# Fitting a nanobody to a Bacillales inorganic diphosphatase

This site on a Bacillales inorganic diphosphatase mixes charged side chains, exposed loop backbone and hydrophobic patches. A binder has to cover the greasy parts while giving partners to the polar groups it takes away from water. All structures and binding outcomes here are computed predictions rather than measurements.

Target sequence: MGKVLVFGHKSPDTDAICSAIAFADLKKQLGEDVEAVRLGDLNGETEYVLNHFGVAVPRLVKTVANEVPAVYLVDHNERAQSADDIEDVEVLSVVDHHRIANFETKAPLFYRAEPVGCTATIINKLYKEAAPRF

Starting nanobody: QVQLVESGGGVVQPGRSLRLSCAASGFTLSSQSSGWYRQAPGKQRELVARIKSDDDDTNYADSVKGRFTISRDNSKNTMYLQMNSLKPEDTAVYYCAAVRRPDYFRASSYWGQGTQVTVSS

Backbone model:
């Protein structure tokens, strides 16, 4: 199976959860097998938002290398904020608005960093850029 | 159609060697990141070794450093794992995996079916 996981940081906020869901959806429309997962429990705001819009809660995971060889990161880049075993998988892309720190890869990747208020804004731009491919 | 097929597993005595092969079809292995993972009974799958599109860039689990060597033969579109000085704790199903990047934005991952390695006295 060619699945890839996408997720936001530990102790996720609404941006982390919704950005993972949106990025997974974008990738699915481009023909990829991508699942949004979460690294922690939802807060009340996020629960309300997902319930209000009828969106399924992403599956909770602590580790990822047992499932996939590669992942996408949204709304974080630092290893300490990511999956416990993040160093055992390839990070394919990062889409984030935080400062870049304590992050390195052994291969080039698609890294989209913008100094904006949330990652969801960046993902909306990625949707617009991908629209001619749909 | 992308496929990864492992071979070379078997039952061996401690201290012996095995060479695993992972034959790729449907894409060019040398242009992609690929690696070996293993899963022992009752444990989670773990990284063993990875090799990037640039052949010099390898990464090994601490438990196998100095004993295992990952390599690629681009003419055969095949990745290898040379396993020397095998120990009982190396007993596992070994999987090859690869990441395919058809363009700057898209990627997908692929797994082989697995090959059993058993190290027993």
């Amino acid at each position: 199976m060619g699945k890839v996981l996408v997720f936001g940081h530990k102790s996720p906020d609404t941006d982390a959860i919704c950005s993972a869901i949106a990025f997974a959806d974008l990738k699915k429309q481009l023909g990829e097998d991508v699942e949004a997962v979460r690294l922690g429990d939802l807060n009340g705001e996020t629960e309300y938002v997902l319930n209000h819009f009828g969106v399924a809660v992403p599956r909770l995971v602590k580790t990822v290398a047992n499932e996939v060889p590669a992942v996408y990161l949204v709304d974080h880049n630092e290893r300490a904020q990511s999956a416990d075993d993040i160093e055992d998988v390839e990070v394919l892309s990062v889409v984030d608005h935080h400062r870049i720190a304590n992050f390195e890869t052994k291969a080039p990747l698609f890294y989209r960093a913008e100094p904006v208020g949330c990652t969801a804004t960046i993902i909306n731009k990625l949707y617009k850029e991908a629209a001619p491919r749909f | 159609q992308v496929q990864l097929v492992e071979s070379g597993g078997g039952v061996v005595q401690p201290g012996r060697s095995l060479r695993l092969s992972c034959a790729a079809s449907g894409f060019t292995l040398s242009s992609q990141s690929s690696g070996w993972y293993r899963q022992a009974p009752g444990k989670q799958r773990e990284l063993v070794a990875r090799i990037k599109s640039d052949d010099d860039d390898t990464n090994y689990a601490d438990s196998v450093k100095g004993r295992f060597t990952i390599s690629r033969d681009n003419s055969k579109n095949t990745m290898y794992l040379q396993m020397n000085s095998l120990k009982p704790e190396d007993t596992a199903v070994y999987y090859c995996a690869a990441v395919r990047r058809p363009d700057y934005f898209r990627a997908s991952s692929y797994w082989g079916q697995g090959t059993q390695v058993t190290v027993s006295s």

Numbering runs sequentially along each chain, with no antibody scheme. Each step mutates the parent sequence, meaning the best nanobody so far.

## CDR3 against the target's loops

The first step changes Ala107 to Tyr in CDR3, and predicted affinity is far lower. Alanine rests against target Leu92 while its backbone hydrogen-bonds to target Glu32. With tyrosine, the nanobody cannot be placed reliably, possibly because the ring has no room.

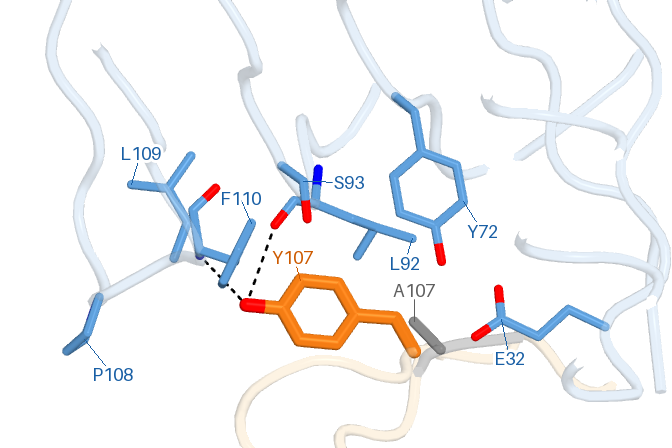
Ala107 to Tyr, with the old side chain gray, the new one orange, and target residues including Glu32, Tyr72 and Leu92 blue. In every panel, a dashed line is a polar contact in that particular model; a bond that most other predictions lack is treated as absent in the text.

Ser109 to Val, also in CDR3, gives much higher predicted affinity. The main-chain hydrogen bond to target Gly2 and the contact with target Pro69 survive. Valine gives up a hydrogen bond to the target's Lys3 backbone but adds packing on its Gly2 and Val4, suggesting that this spot prefers a compact nonpolar group. The mutation joins the parent sequence.

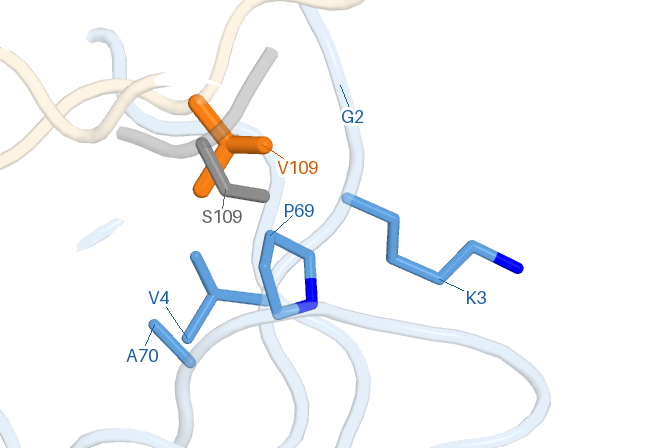
Ser109 to Val beside target Gly2, Lys3, Val4 and Pro69.

With Arg101 to Trp in CDR3, predicted affinity falls sharply. Arginine forms a salt bridge with target Glu90, lies against target Leu92 and hydrogen-bonds to that leucine's backbone. Tryptophan retains only the packing, so the lost polar interactions probably outweigh the contacts gained elsewhere.

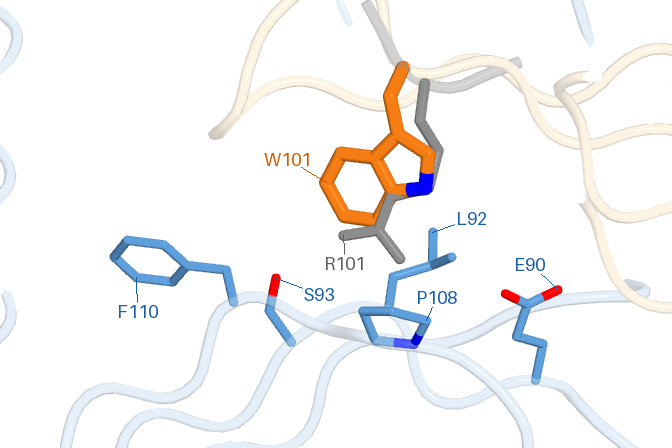
Arg101 to Trp near target Glu90 and Leu92.

## CDR2 and CDR3 near positive charges

Combining Asp57 to Tyr in CDR2 with Arg106 to His in CDR3 leaves predicted affinity about the same. Tyrosine still touches target Lys106 but loses aspartate's salt bridge to it. Histidine removes a like charge near target Arg133 and only grazes the surface. A loss and a gain could be cancelling, or both could be minor.

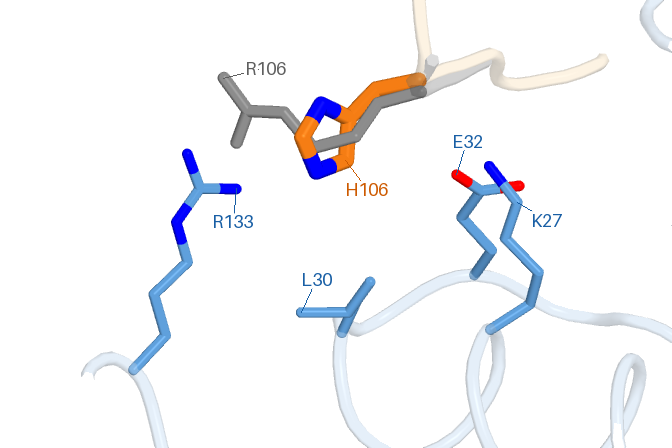
Arg106 to His near target Lys27, Leu30, Glu32 and Arg133.

Asp57 to Tyr alone also makes no real difference to predicted affinity. Packing on target Lys106 again outlasts the salt bridge, so both mutations look roughly neutral. Salt bridges open to water often contribute little, which may apply here. Neither mutation is kept.

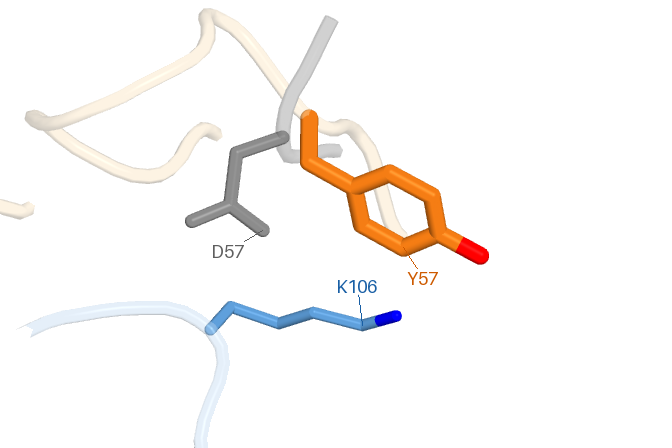
Asp57 to Tyr beside target Lys106.

## Hydrophobic packing along CDR3

The next step pairs Arg50 to Leu in CDR2 with Ala107 to Phe, and predicted affinity is much lower. Leucine preserves arginine's contact with target Val89. Phenylalanine keeps alanine's interactions and reaches target Tyr72, but binder Arg101 no longer lies against target Leu92. Crowding is plausible, although the two mutations cannot be separated.

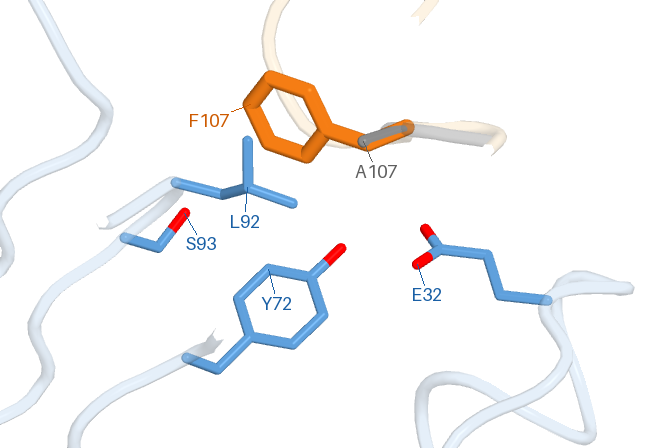
Ala107 to Phe among target Glu32, Tyr72, Leu92 and Ser93.

Predicted affinity drops steeply when Phe105 to Ser accompanies Val109 to Leu, and no dependable bound arrangement emerges. In the parent sequence, Phe105 covers target Lys27, Leu30 and Phe110, while Val109 sits by the target's N-terminus. Serine cannot fill the ring's space, a likely cost, but leucine may contribute too.

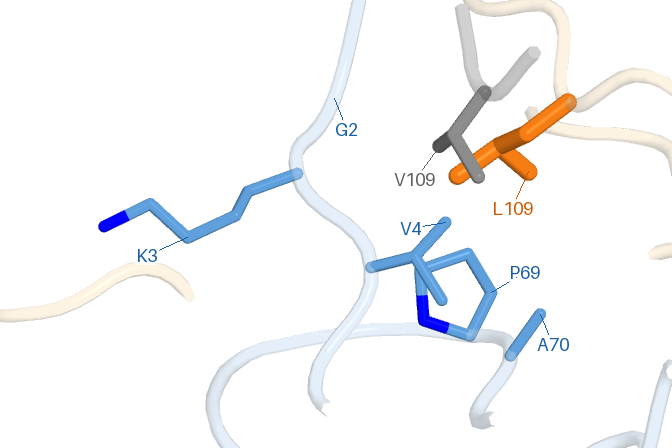
Val109 to Leu near target Gly2, Val4 and Pro69.

Ala107 to Leu makes predicted affinity far lower. Alanine's fit against target Glu32 and Leu92 gives way to an uncertain placement of the nanobody. Aliphatic bulk fares like aromatic bulk, which points to size as the problem.

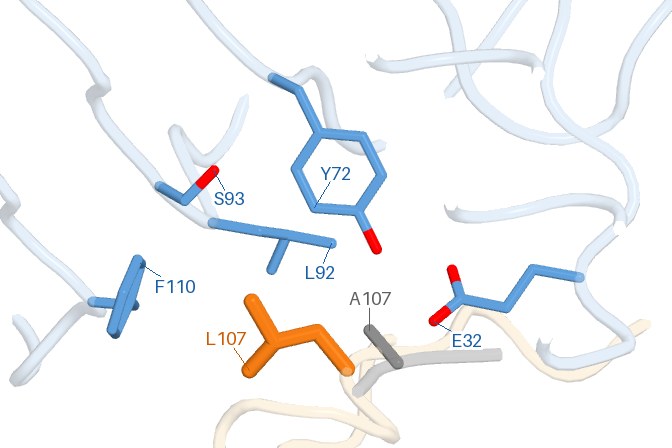
Ala107 to Leu with target Glu32, Tyr72, Leu92 and Phe110.

On its own, Val109 to Leu lowers predicted affinity. Leucine keeps the main-chain bond to target Gly2 and touches target Val4 and Pro69, but loses valine's packing on that glycine. The shorter, beta-branched valine seems to fit better. This milder loss also implicates Phe105 to Ser in the earlier pair.

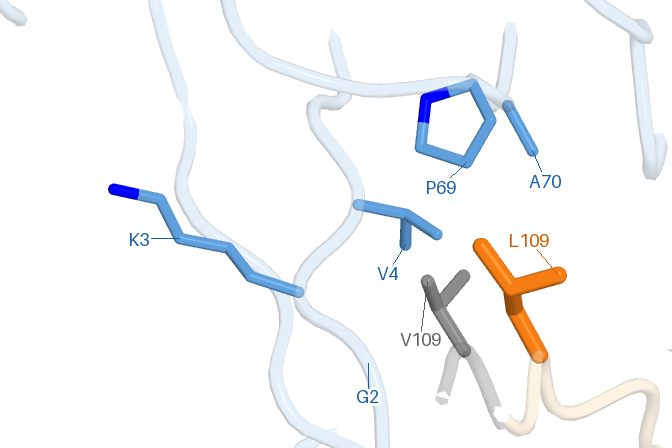
Val109 to Leu beside target Gly2, Lys3, Val4 and Pro69.

## Around target Arg133 and Glu90

Arg106 to Ala gives lower predicted affinity. It removes the like charge near target Arg133, which now pairs with binder Asp103, and alanine only brushes target Lys27 and Glu32. However, binder Arg101 loses its salt bridge to target Glu90, so the cost may be indirect.

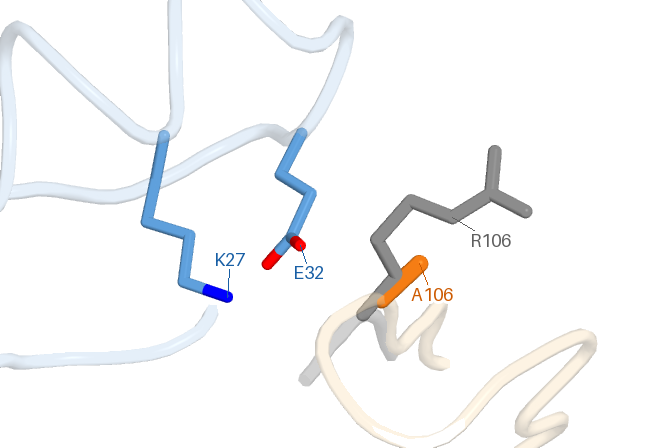
Arg106 to Ala near target Lys27 and Glu32.

When Ser33 to Lys in CDR1 comes with Arg101 to Tyr, predicted affinity is far lower. Both original residues engage target Glu90, serine by a hydrogen bond and arginine by a salt bridge. The mutant has no trustworthy modelled complex. Losing arginine fits the tryptophan result, but lysine's share is unknown.

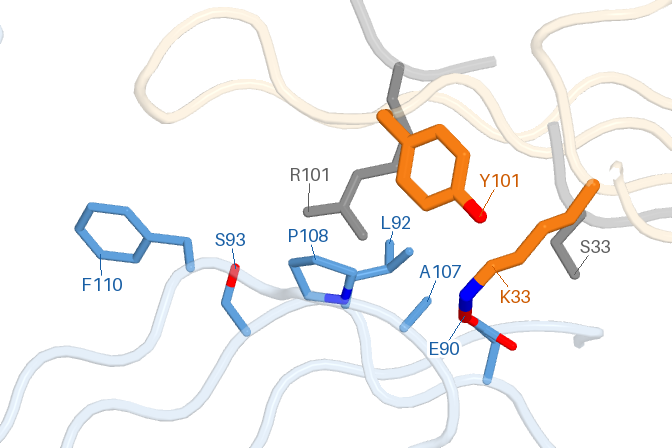
Ser33 to Lys and Arg101 to Tyr around target Glu90 and Leu92.

Ser33 to Ala raises predicted affinity greatly. The hydrogen bond to target Glu90 becomes simple packing; perhaps the hydroxyl does not repay the cost of shedding its water. The nanobody's framework contacts also shift, with Leu47 gaining target Ala65 and Asn66 and Tyr37 leaving target Pro69, so the benefit may not be purely local. The parent sequence now carries Ala33 and Val109.

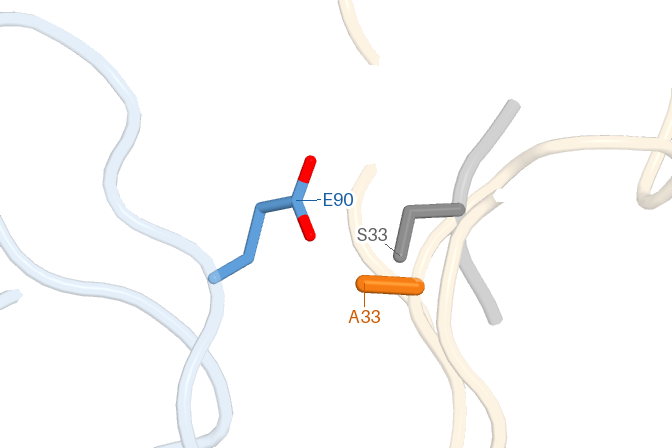
Ser33 to Ala beside target Glu90.

## The rim of the interface

Predicted affinity holds steady with Arg106 to Thr. Arginine in this parent sequence only skims target Lys27, Glu32 and Tyr72, and threonine's contacts are similarly faint. The position evidently needs no positive charge, but the mutation is not adopted here.

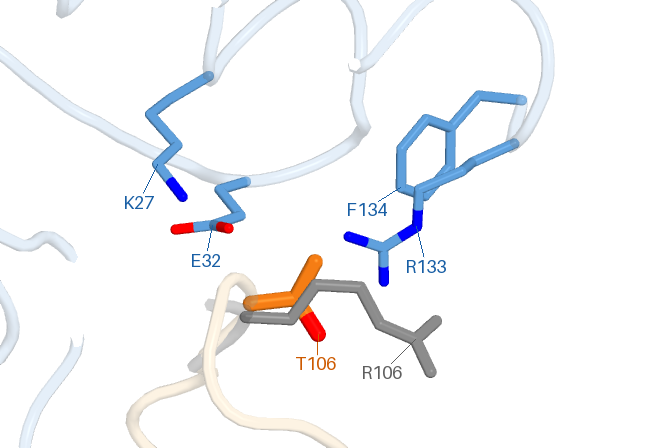
Arg106 to Thr near target Lys27, Glu32 and Arg133.

Ser53 to Arg in CDR2 leaves predicted affinity essentially unchanged. Serine hardly reaches the target, whereas arginine lies against the target's Glu90 and Ala107 and hydrogen-bonds to its Pro108 backbone. The cost of ordering a long, flexible side chain may offset those contacts. Serine stays.

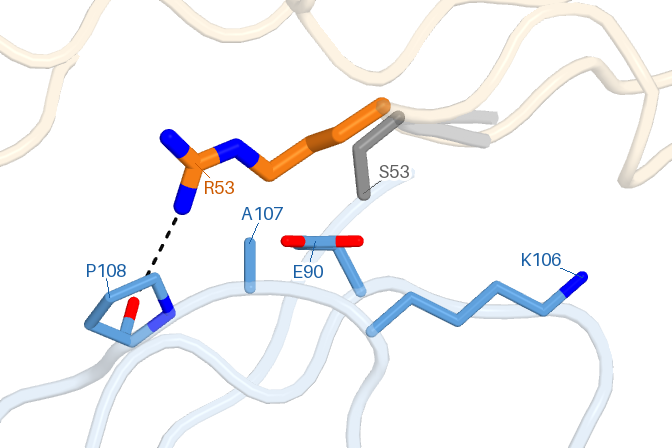
Ser53 to Arg with target Glu90, Ala107 and Pro108.

Arg106 to Thr plus Ser108 to Lys, both in CDR3, gives about the same predicted affinity. Threonine remains marginal, and lysine touches target Met1 as serine does, apparently without a partner for its charge. The parent sequence is unchanged.

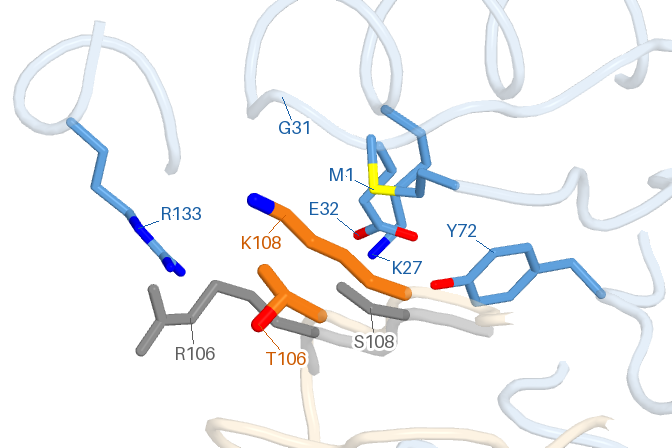
Arg106 to Thr and Ser108 to Lys near target Met1, Lys27 and Glu32.

## The body and base of CDR3

With Pro102 to Leu and Arg106 to Thr together, predicted affinity is higher. Neither proline nor leucine makes a lasting target contact, but threonine now settles against target Leu30. Binder Val99 gains target Ala70, binder Arg101 bonds to the backbone of target Val91, and binder Asp103 pairs with target Arg133, while some framework and CDR2 packing is lost. Since threonine alone is neutral, replacing the rigid proline may let the loop reseat, though leucine is untested alone. Both mutations are carried forward.

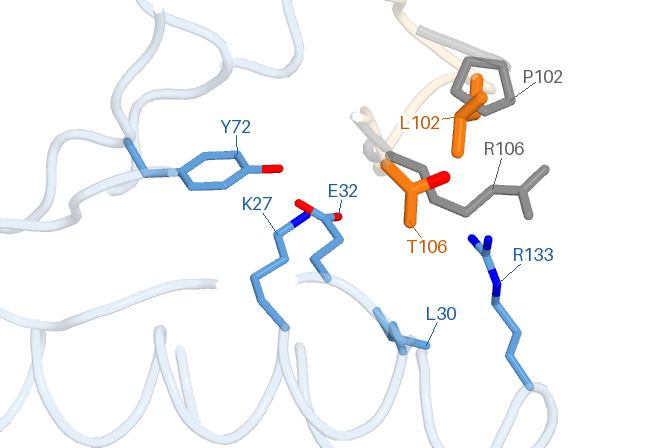
Pro102 to Leu and Arg106 to Thr, with target Lys27, Leu30 and Arg133.

Ala97 to Asn with Arg101 to Ser yields lower predicted affinity. Asparagine meets target Pro69 more fully than alanine does, but serine abandons arginine's interactions with target Glu90, Val91, Leu92 and Leu109. That loss is the likelier cause, although this step does not isolate it.

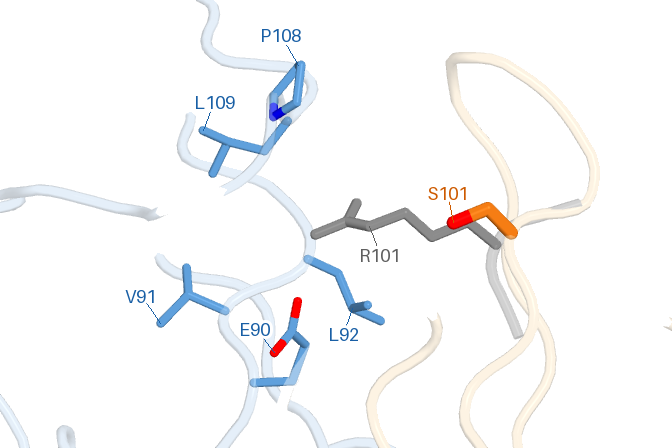
Arg101 to Ser near target Glu90, Val91, Leu92 and Leu109.

## The whole interface

The best design combines Ser33 to Ala, Pro102 to Leu, Arg106 to Thr and Ser109 to Val. Its interface is confidently modelled, and its predicted affinity is far higher than the starting nanobody's.

Final sequence: QVQLVESGGGVVQPGRSLRLSCAASGFTLSSQASGWYRQAPGKQRELVARIKSDDDDTNYADSVKGRFTISRDNSKNTMYLQMNSLKPEDTAVYYCAAVRRLDYFTASVYWGQGTQVTVSS

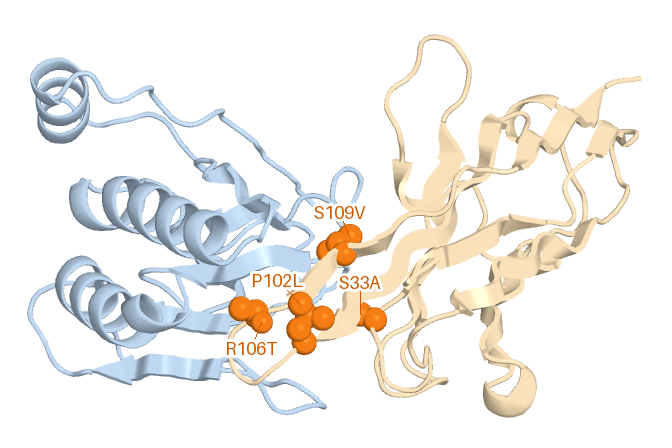
The final complex, with the target pale blue, the binder pale orange and the mutated side chains as orange spheres.

The predictions favor an interface carried by CDR3. They favor arginine at binder position 101 for target Glu90 and the nearby backbone, and phenylalanine at 105 for the hydrophobic patch around target Phe23, Leu26, Leu30, Phe110 and Leu126. Binder Leu47, Arg50, Lys52 and Asn59 add support around target Asp88.

Elsewhere on the binder, they favor compact nonpolar side chains, with alanine at 33 and 107 and valine at 109, along with Leu102 paired with Thr106. Positions 53, 57 and 108 tolerate the substitutions tried without benefit. The predictions argue against bulk at 107, leucine at 109, and giving up Arg101 or the Phe105 ring.